The target is an IS110 family transposase.

Target sequence: MSDVIALDVSKNHSYVVWYRDRQCLDEFDCPHNQPGFKHLKEVIDAANEPVVYFEATGVYSRPVARFCQDNHVLYACLNPLELHLHSESLRRVKTDSLDAHKIARSVVETHYRLTKTWTDSYQRLHEVTRFCKQVTDDIKLKQMKLYTALQQTFPEEERL

Starting binder sequence: MPSIESIVVRMVHAHLIIGNLEGAKEVLRIFYREVAANTDDPEVIRRLREERLRLFREAEREMQ

Folding the sequences together gives this model.
Amino acid sequence: MSDVIALDVSKNHSYVVWYRDRQCLDEFDCPHNQPGFKHLKEVIDAANEPVVYFEATGVYSRPVARFCQDNHVLYACLNPLELHLHSESLRRVKTDSLDAHKIARSVVETHYRLTKTWTDSYQRLHEVTRFCKQVTDDIKLKQMKLYTALQQTFPEEERL
Amino acid sequence: MPSIESIVVRMVHAHLIIGNLEGAKEVLRIFYREVAANTDDPEVIRRLREERLRLFREAEREMQ
Repeated sequence: MSDVIALDVSKNHSYVVWYRDRQCLDEFDCPHNQPGFKHLKEVIDAANEPVVYFEATGVYSRPVARFCQDNHVLYACLNPLELHLHSESLRRVKTDSLDAHKIARSVVETHYRLTKTWTDSYQRLHEVTRFCKQVTDDIKLKQMKLYTALQQTFPEEERL
Repeated sequence: MPSIESIVVRMVHAHLIIGNLEGAKEVLRIFYREVAANTDDPEVIRRLREERLRLFREAEREMQ
């Protein structure tokens, strides 16, 4: 399982938690400035293939999204207005007071639910993508461009 | 840097985690479009079409 980095985003800072499975490995305040994001980057670099999760709050979450984009960090924005129809665990997080620990625990819980019910589909997805790589040979020159385009599929700026 | 197949799987998973089925579908559309642009092999194109349709049906059932 990828490490989970969840942020409770505020106007000028975020509270960050770093989970591996169900265990919180670290938690800290991250001001939205160069020293704060430098520290966050060091944590991300130490994490095991992390994904960053935070609620899309518009203007306040935009610096976090920009940081992730600039550093090629995989992130997923939760949008309460559209996502309430797609995830029951995240819908419960939306109806409760949101904090970084609630986000991280919900992500971990949803991960186990999906991987149990979707085992064959995930395995097939991995096999098809590996097969495609073997026959095309030359996607690696486009990896950074593809990563950037795929990251823009997460609902963040265009709806807020 | 992780392989492209790992990035695609991780991004689909992240979309499903946050309940964004349309985002998960879009990741697959973009990836399959890039693969199709880099091959003339009809077996690759056929398998991509079949797996894309199947994954969309399964994703819809899980997110409802």

All structures and outcomes described here are computed predictions, and none rests on a measured affinity.

## Variant 1: H15I

The predicted effect of H15I on binding is strongly unfavorable. In the parent sequence, H15 of binder helix 1 hydrogen-bonds to target T153 and lies against T153 and F154. With isoleucine there, the binder cannot be placed reliably on the target. A plausible reading is that a β-branched, wholly nonpolar side chain suits this helical position poorly. The starting design remains the parent sequence.

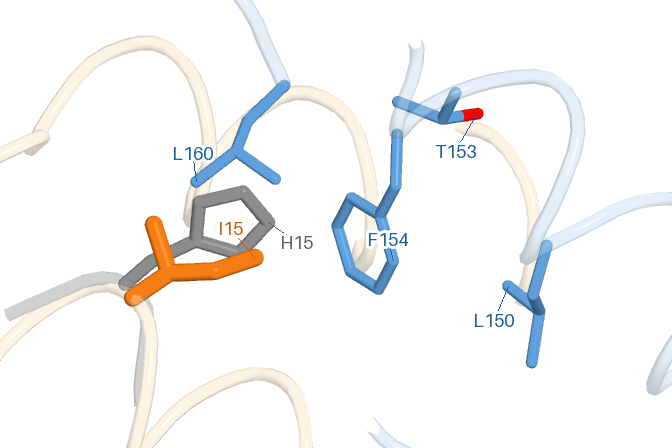
H15I near target T153 and F154, with the old side chain in gray, the new one in orange and target residues in blue. The close-ups each come from a single predicted structure, whose polar contacts are dashed; the text goes by what most predictions agree on, which may be fewer bonds.

## Variant 2: E34D

The E34D variant shows essentially unchanged binding in the prediction. E34, in binder helix 2, only grazes target L146, whereas the shorter aspartate rests against it and preserves the negative charge. The closer contact brings no clear benefit, and the substitution is not kept.

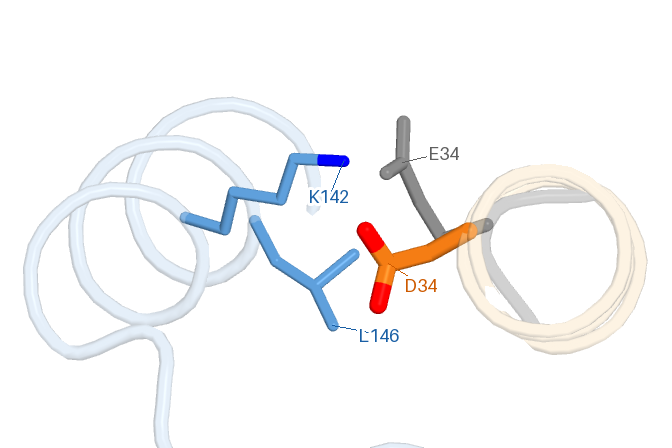
E34D beside target K142 and L146.

## Variant 3: E51D

Incorporating E51D is not expected to alter affinity appreciably. At this helix 3 position either acid meets target V128, which suggests that the contact does not need the extra methylene of glutamate. The parent sequence stands.

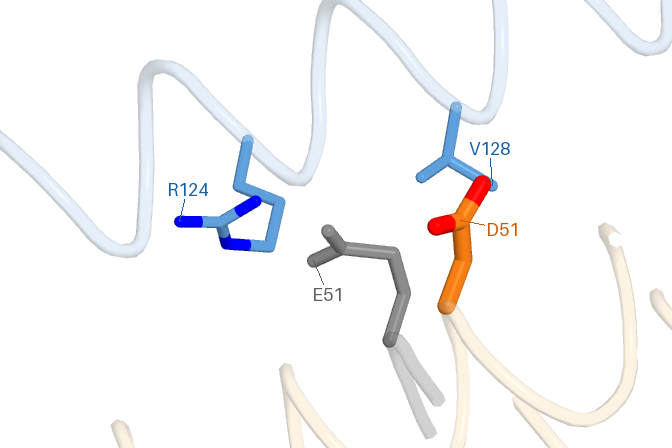
E51D with target R124 and V128.

## Variant 4: N20D/V44Q

The pair N20D/V44Q is predicted to underperform the parent sequence. Binder loop residue 20 skims target T153 as either asparagine or aspartate. In helix 3, V44 sits against target F131 and V135, but glutamine finds no lasting partner. Losing this hydrophobic contact is the likelier cause, although the variant does not separate the two substitutions. Neither is carried forward.

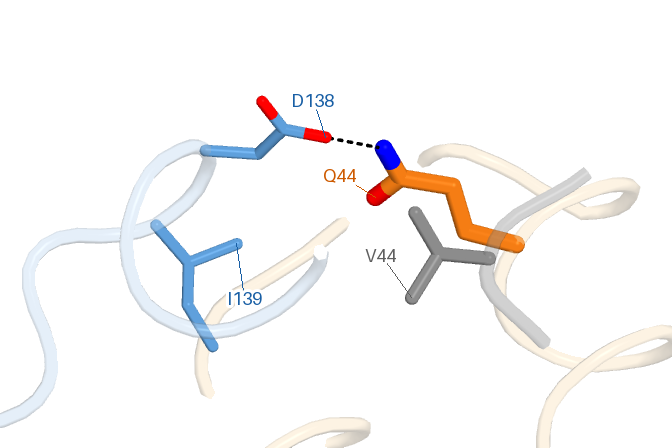
V44Q near target D138 and I139, with the old binder superimposed on the new pose.

## Variant 5: F31M

F31M has a favorable computed effect on binding. Methionine in helix 2 touches the same target residues as phenylalanine, T129 and C132, so the differences lie elsewhere. Binder I4 gains target T136, E34 gains L146, and L48 shifts from C132 to F131, while binder L55 and A59 lose contacts. The flexible thioether may let the helices settle in a way that the rigid ring does not. F31M enters the parent sequence.

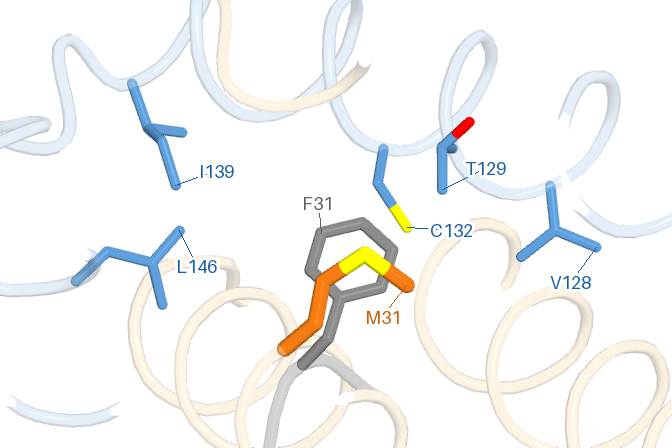
F31M among target V128, T129 and C132.

## Variant 6: N20M/V35Y

The N20M/V35Y variant shows sharply reduced binding in the model, and no reliable bound arrangement emerges. In the parent sequence, loop residue N20 is peripheral, while V35 of helix 2 fits against target C132 and V135. Tyrosine may be too bulky for that space, but a contribution from the loop methionine cannot be excluded. Both are discarded.

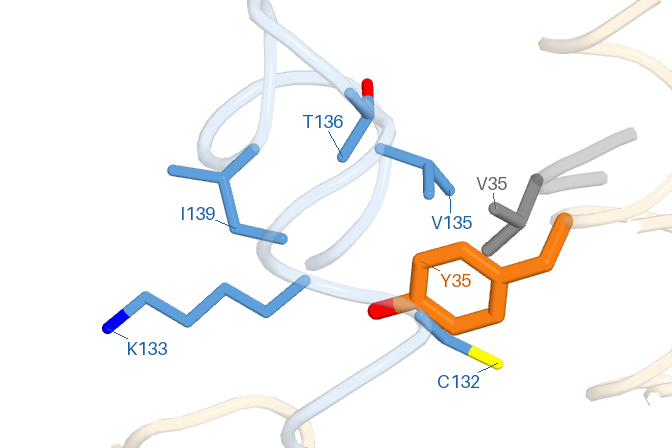
V35Y near target C132, V135 and T136.

## Variant 7: I18P

Incorporating I18P is expected to reduce affinity. I18, at the end of helix 1, occupies a hydrophobic patch formed by target Y53, A76, L78 and F154. Proline retains only L78, and neighboring binder I17 loses target L114. The compact ring probably cannot span the patch, and its lack of an amide hydrogen may disturb the helix. Isoleucine stays.

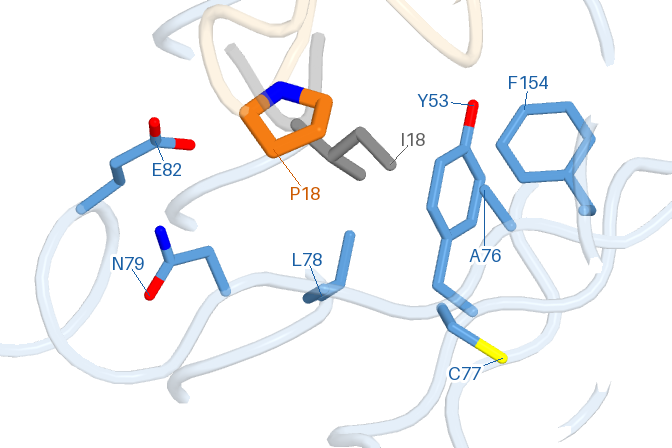
I18P with target Y53, A76, L78 and F154.

## Variant 8: H13L/H15Y

In predicted binding, H13L/H15Y roughly matches the parent sequence. Both positions lie in helix 1. Leucine gives up the hydrogen bonds from H13 to target H111 and Y122, though it still touches Y122. Tyrosine preserves both the hydrogen bond from position 15 to target T153 and the contact with F154. Either the H13 bonds contribute little or other changes offset their loss, and the pair is not adopted.

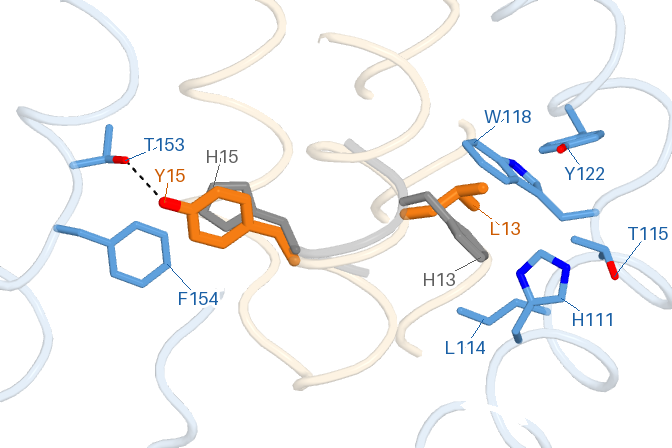
H13L/H15Y beside target H111, Y122, T153 and F154.

## Variant 9: E34M/E58Q

The modelled effect of E34M/E58Q on binding is close to neutral. Methionine in helix 2 keeps target L146 and also reaches L141. In helix 3, the uncharged glutamine forfeits the salt bridge from E58 to target R124 and lies against D120 and S121 instead. These gains and losses may cancel, and the parent sequence is unchanged.

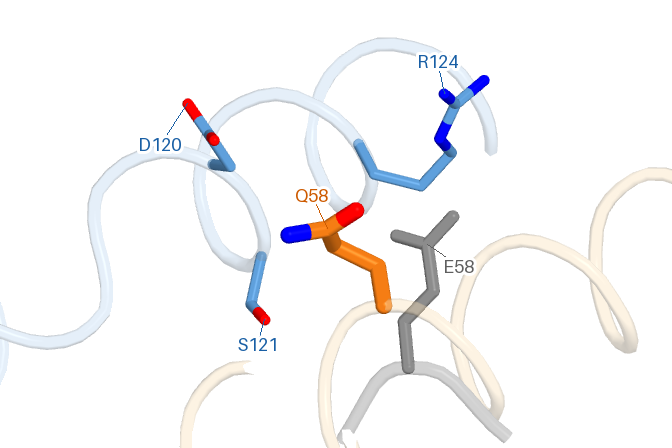
E58Q near target D120, S121 and R124.

## Variant 10: E51D

The E51D variant, now built on the parent sequence carrying M31, again shows little change in predicted binding. Aspartate holds the helix 3 contact with target V128, while binder Y32 gains target C132 and binder I4 loses target T136. The length of this acid appears unimportant in both backgrounds, and glutamate is retained.

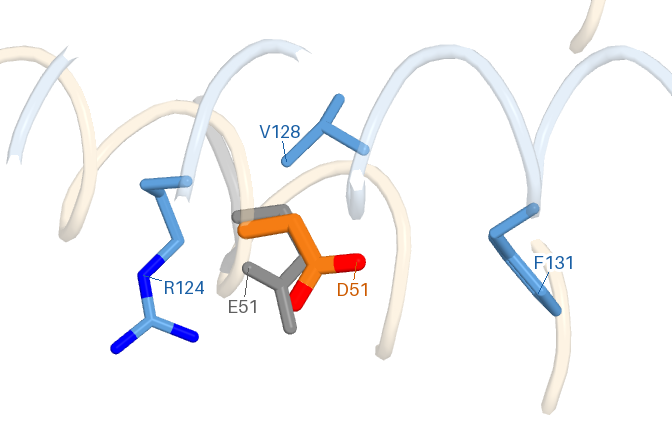
E51D with target R124, V128 and F131.

## Variant 11: H15N/A59M

Incorporating H15N/A59M is predicted to boost affinity. Asparagine in helix 1 loses the hydrogen bond to target T153 and only brushes F154. In helix 3, where A59 scarcely reaches target S121, methionine extends to W118. Methionine pairs well with aromatic rings, so this contact may outweigh the loss at position 15, but neither substitution is tested alone. Both join the parent sequence.

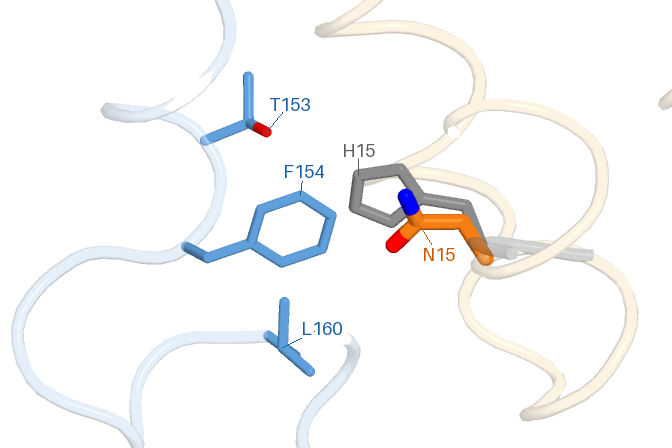
H15N beside target T153, F154 and L160.

## Variant 12: E5D

E5D is computed to bind about as well as the parent sequence. E5, early in helix 1, lies against target T129 and R130 and forms a salt bridge with the arginine. The shorter aspartate keeps only T129. The ion pair therefore seems to add little, as is common when water competes for the charges. The substitution is set aside.

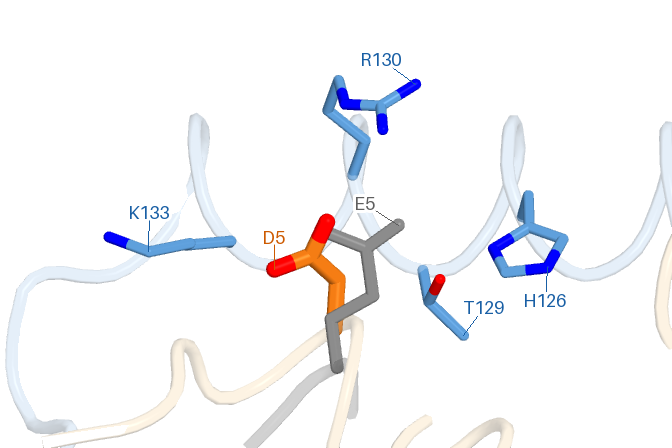
E5D near target T129, R130 and K133.

## Variant 13: I17V

The predicted effect of I17V on binding is negligible. In helix 1, isoleucine contacts target V107, T110 and H111, and valine keeps the last two while exchanging V107 for Y53. This surface apparently accepts either branched hydrophobic residue. The parent sequence keeps I17.

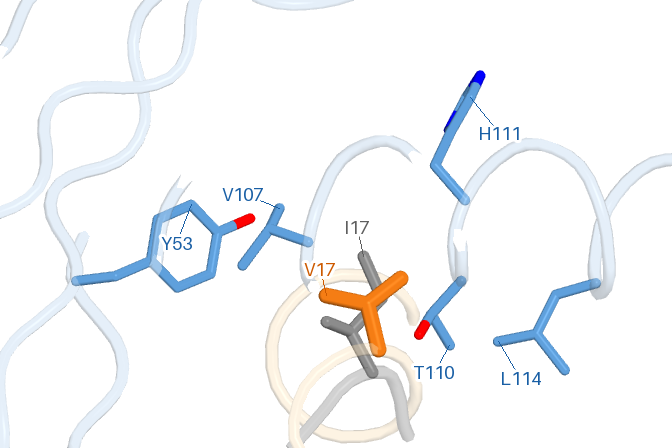
I17V among target Y53, V107, T110 and H111.

## Variant 14: V27H

The V27H variant shows much the same modelled binding as the parent sequence. V27 of helix 2 touches target L150, whereas histidine makes no persistent contact. Binder I4, I7 and M11 also lose target L146, Y147 and L150, respectively, which suggests that this stretch of the target contributes little. V27H is not taken forward.

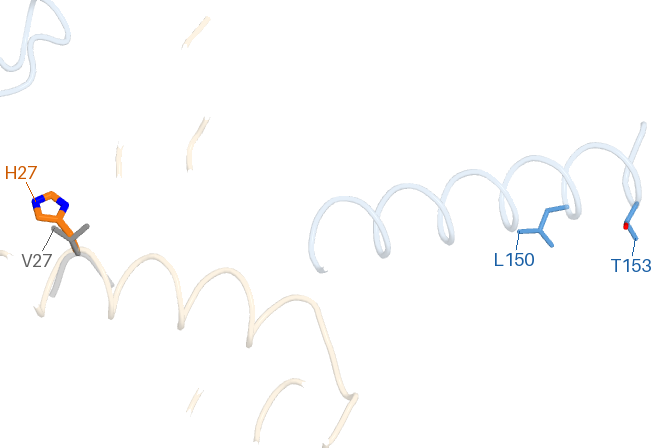
V27H with target L150 and T153.

## Variant 15: N20D

Incorporating N20D alone is expected to raise affinity. Neither side chain at this loop position engages the target steadily, so direct contacts do not explain the gain. Farther away, binder L55 meets target S121 and binder E58 gains a backbone hydrogen bond to it, although binder E62 approaches the like charge of target D120. The result points to V44Q as the liability in variant 4, with the caveat that the background has since changed. N20D is adopted.

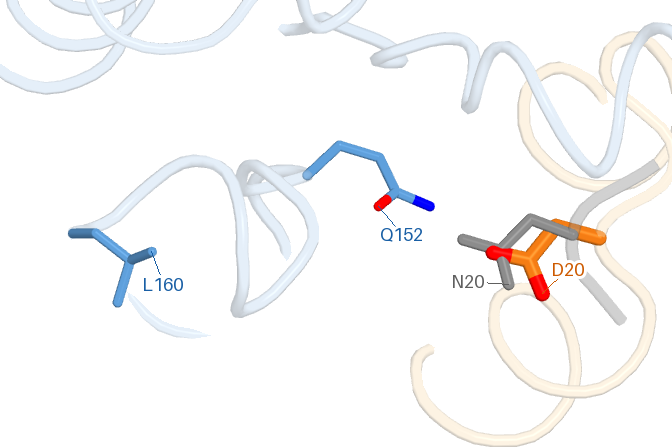
N20D with target Q152 and L160.

## Variant 16: N15H/I18L

The pair N15H/I18L is predicted to perform on a level with the parent sequence. Restoring histidine in helix 1 recovers the hydrogen bond to target T153 and the contact with F154. Leucine at position 18 keeps target A76 and L78, loses Y53, and adds L90 and F154. The added contacts yield no net advantage, and N15 and I18 remain.

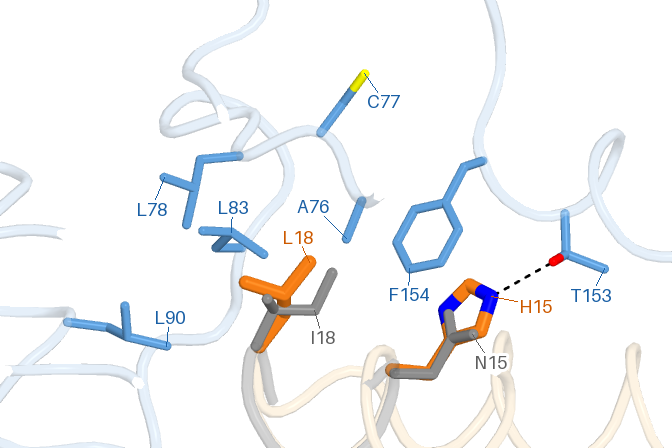
N15H/I18L near target A76, L78, L90, T153 and F154.

## Variant 17: E58S

The computed effect of E58S on binding is favorable. Glutamate in helix 3 forms a salt bridge with target R124 and a backbone hydrogen bond to S121. Serine gives up the salt bridge but keeps the backbone bond and adds hydrogen bonds to target D120 and S121. Binder E62 also gains a backbone hydrogen bond to target W118 and no longer crowds D120. Glutamine brings no gain here when paired with E34M, so the benefit probably reflects the close fit of a small hydroxyl side chain more than the removal of charge. E58S is kept.

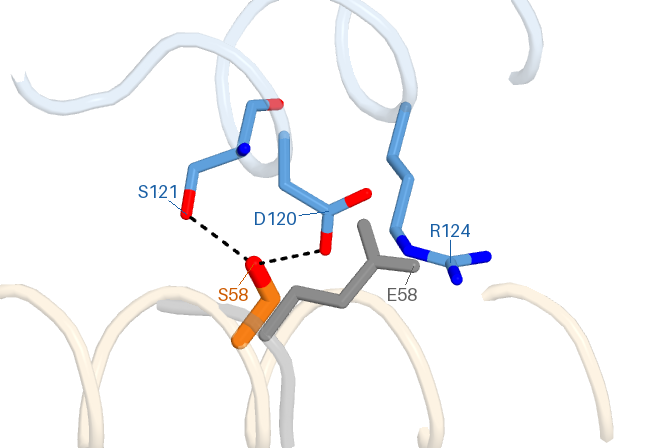
E58S beside target D120, S121 and R124.

## The resulting design

The best design is variant 17, which carries H15N/N20D/F31M/E58S/A59M. It is predicted to bind far better than the starting design, and its interface is modelled with confidence.

Final binder sequence: MPSIESIVVRMVHANLIIGDLEGAKEVLRIMYREVAANTDDPEVIRRLREERLRLFRSMEREMQ

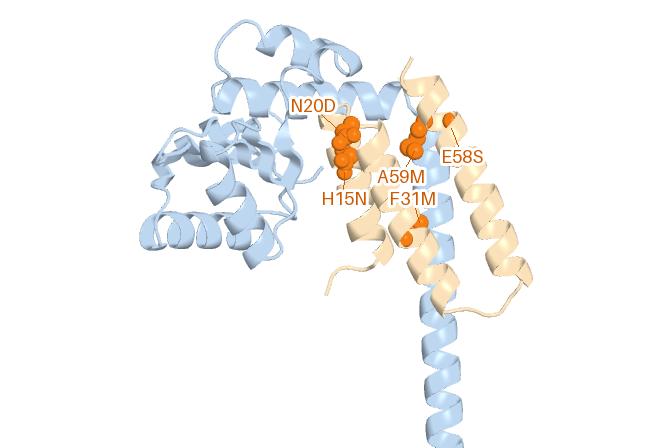
The final complex, with the target in pale blue, the binder in pale orange and the side chains that differ from the start as orange spheres.

## What the target favors

The predictions favor a largely hydrophobic face on binder helix 1. V8, V9 and V12 cover the region of target L125 and T129, L16 meets W118, and I17 and I18 flank target Y53. Valine is tolerated at position 17, while position 18 appears to need a sizeable aliphatic side chain against target A76 and L78. Binder R10 hydrogen-bonds to the backbone of target E49 and P50, although its importance is untested. Position 15 accepts histidine and, in paired substitutions, tyrosine or asparagine, all of which carry a polar group.

On binder helices 2 and 3, the models favor flexible methionine at 31 and compact nonpolar residues at 35 and 44, facing target F131, C132 and V135. Near the binder's C terminus they favor serine at 58 for hydrogen bonding to target D120 and S121, and probably methionine at 59 against W118. Aspartate is preferred at loop position 20, for reasons that remain unclear, whereas shortening the acids at 5, 34 and 51 makes little difference.

The predictions argue against isoleucine at binder position 15 and proline at 18. On the weaker evidence of paired substitutions, they also disfavor a bulky aromatic residue at 35 and a polar one at 44.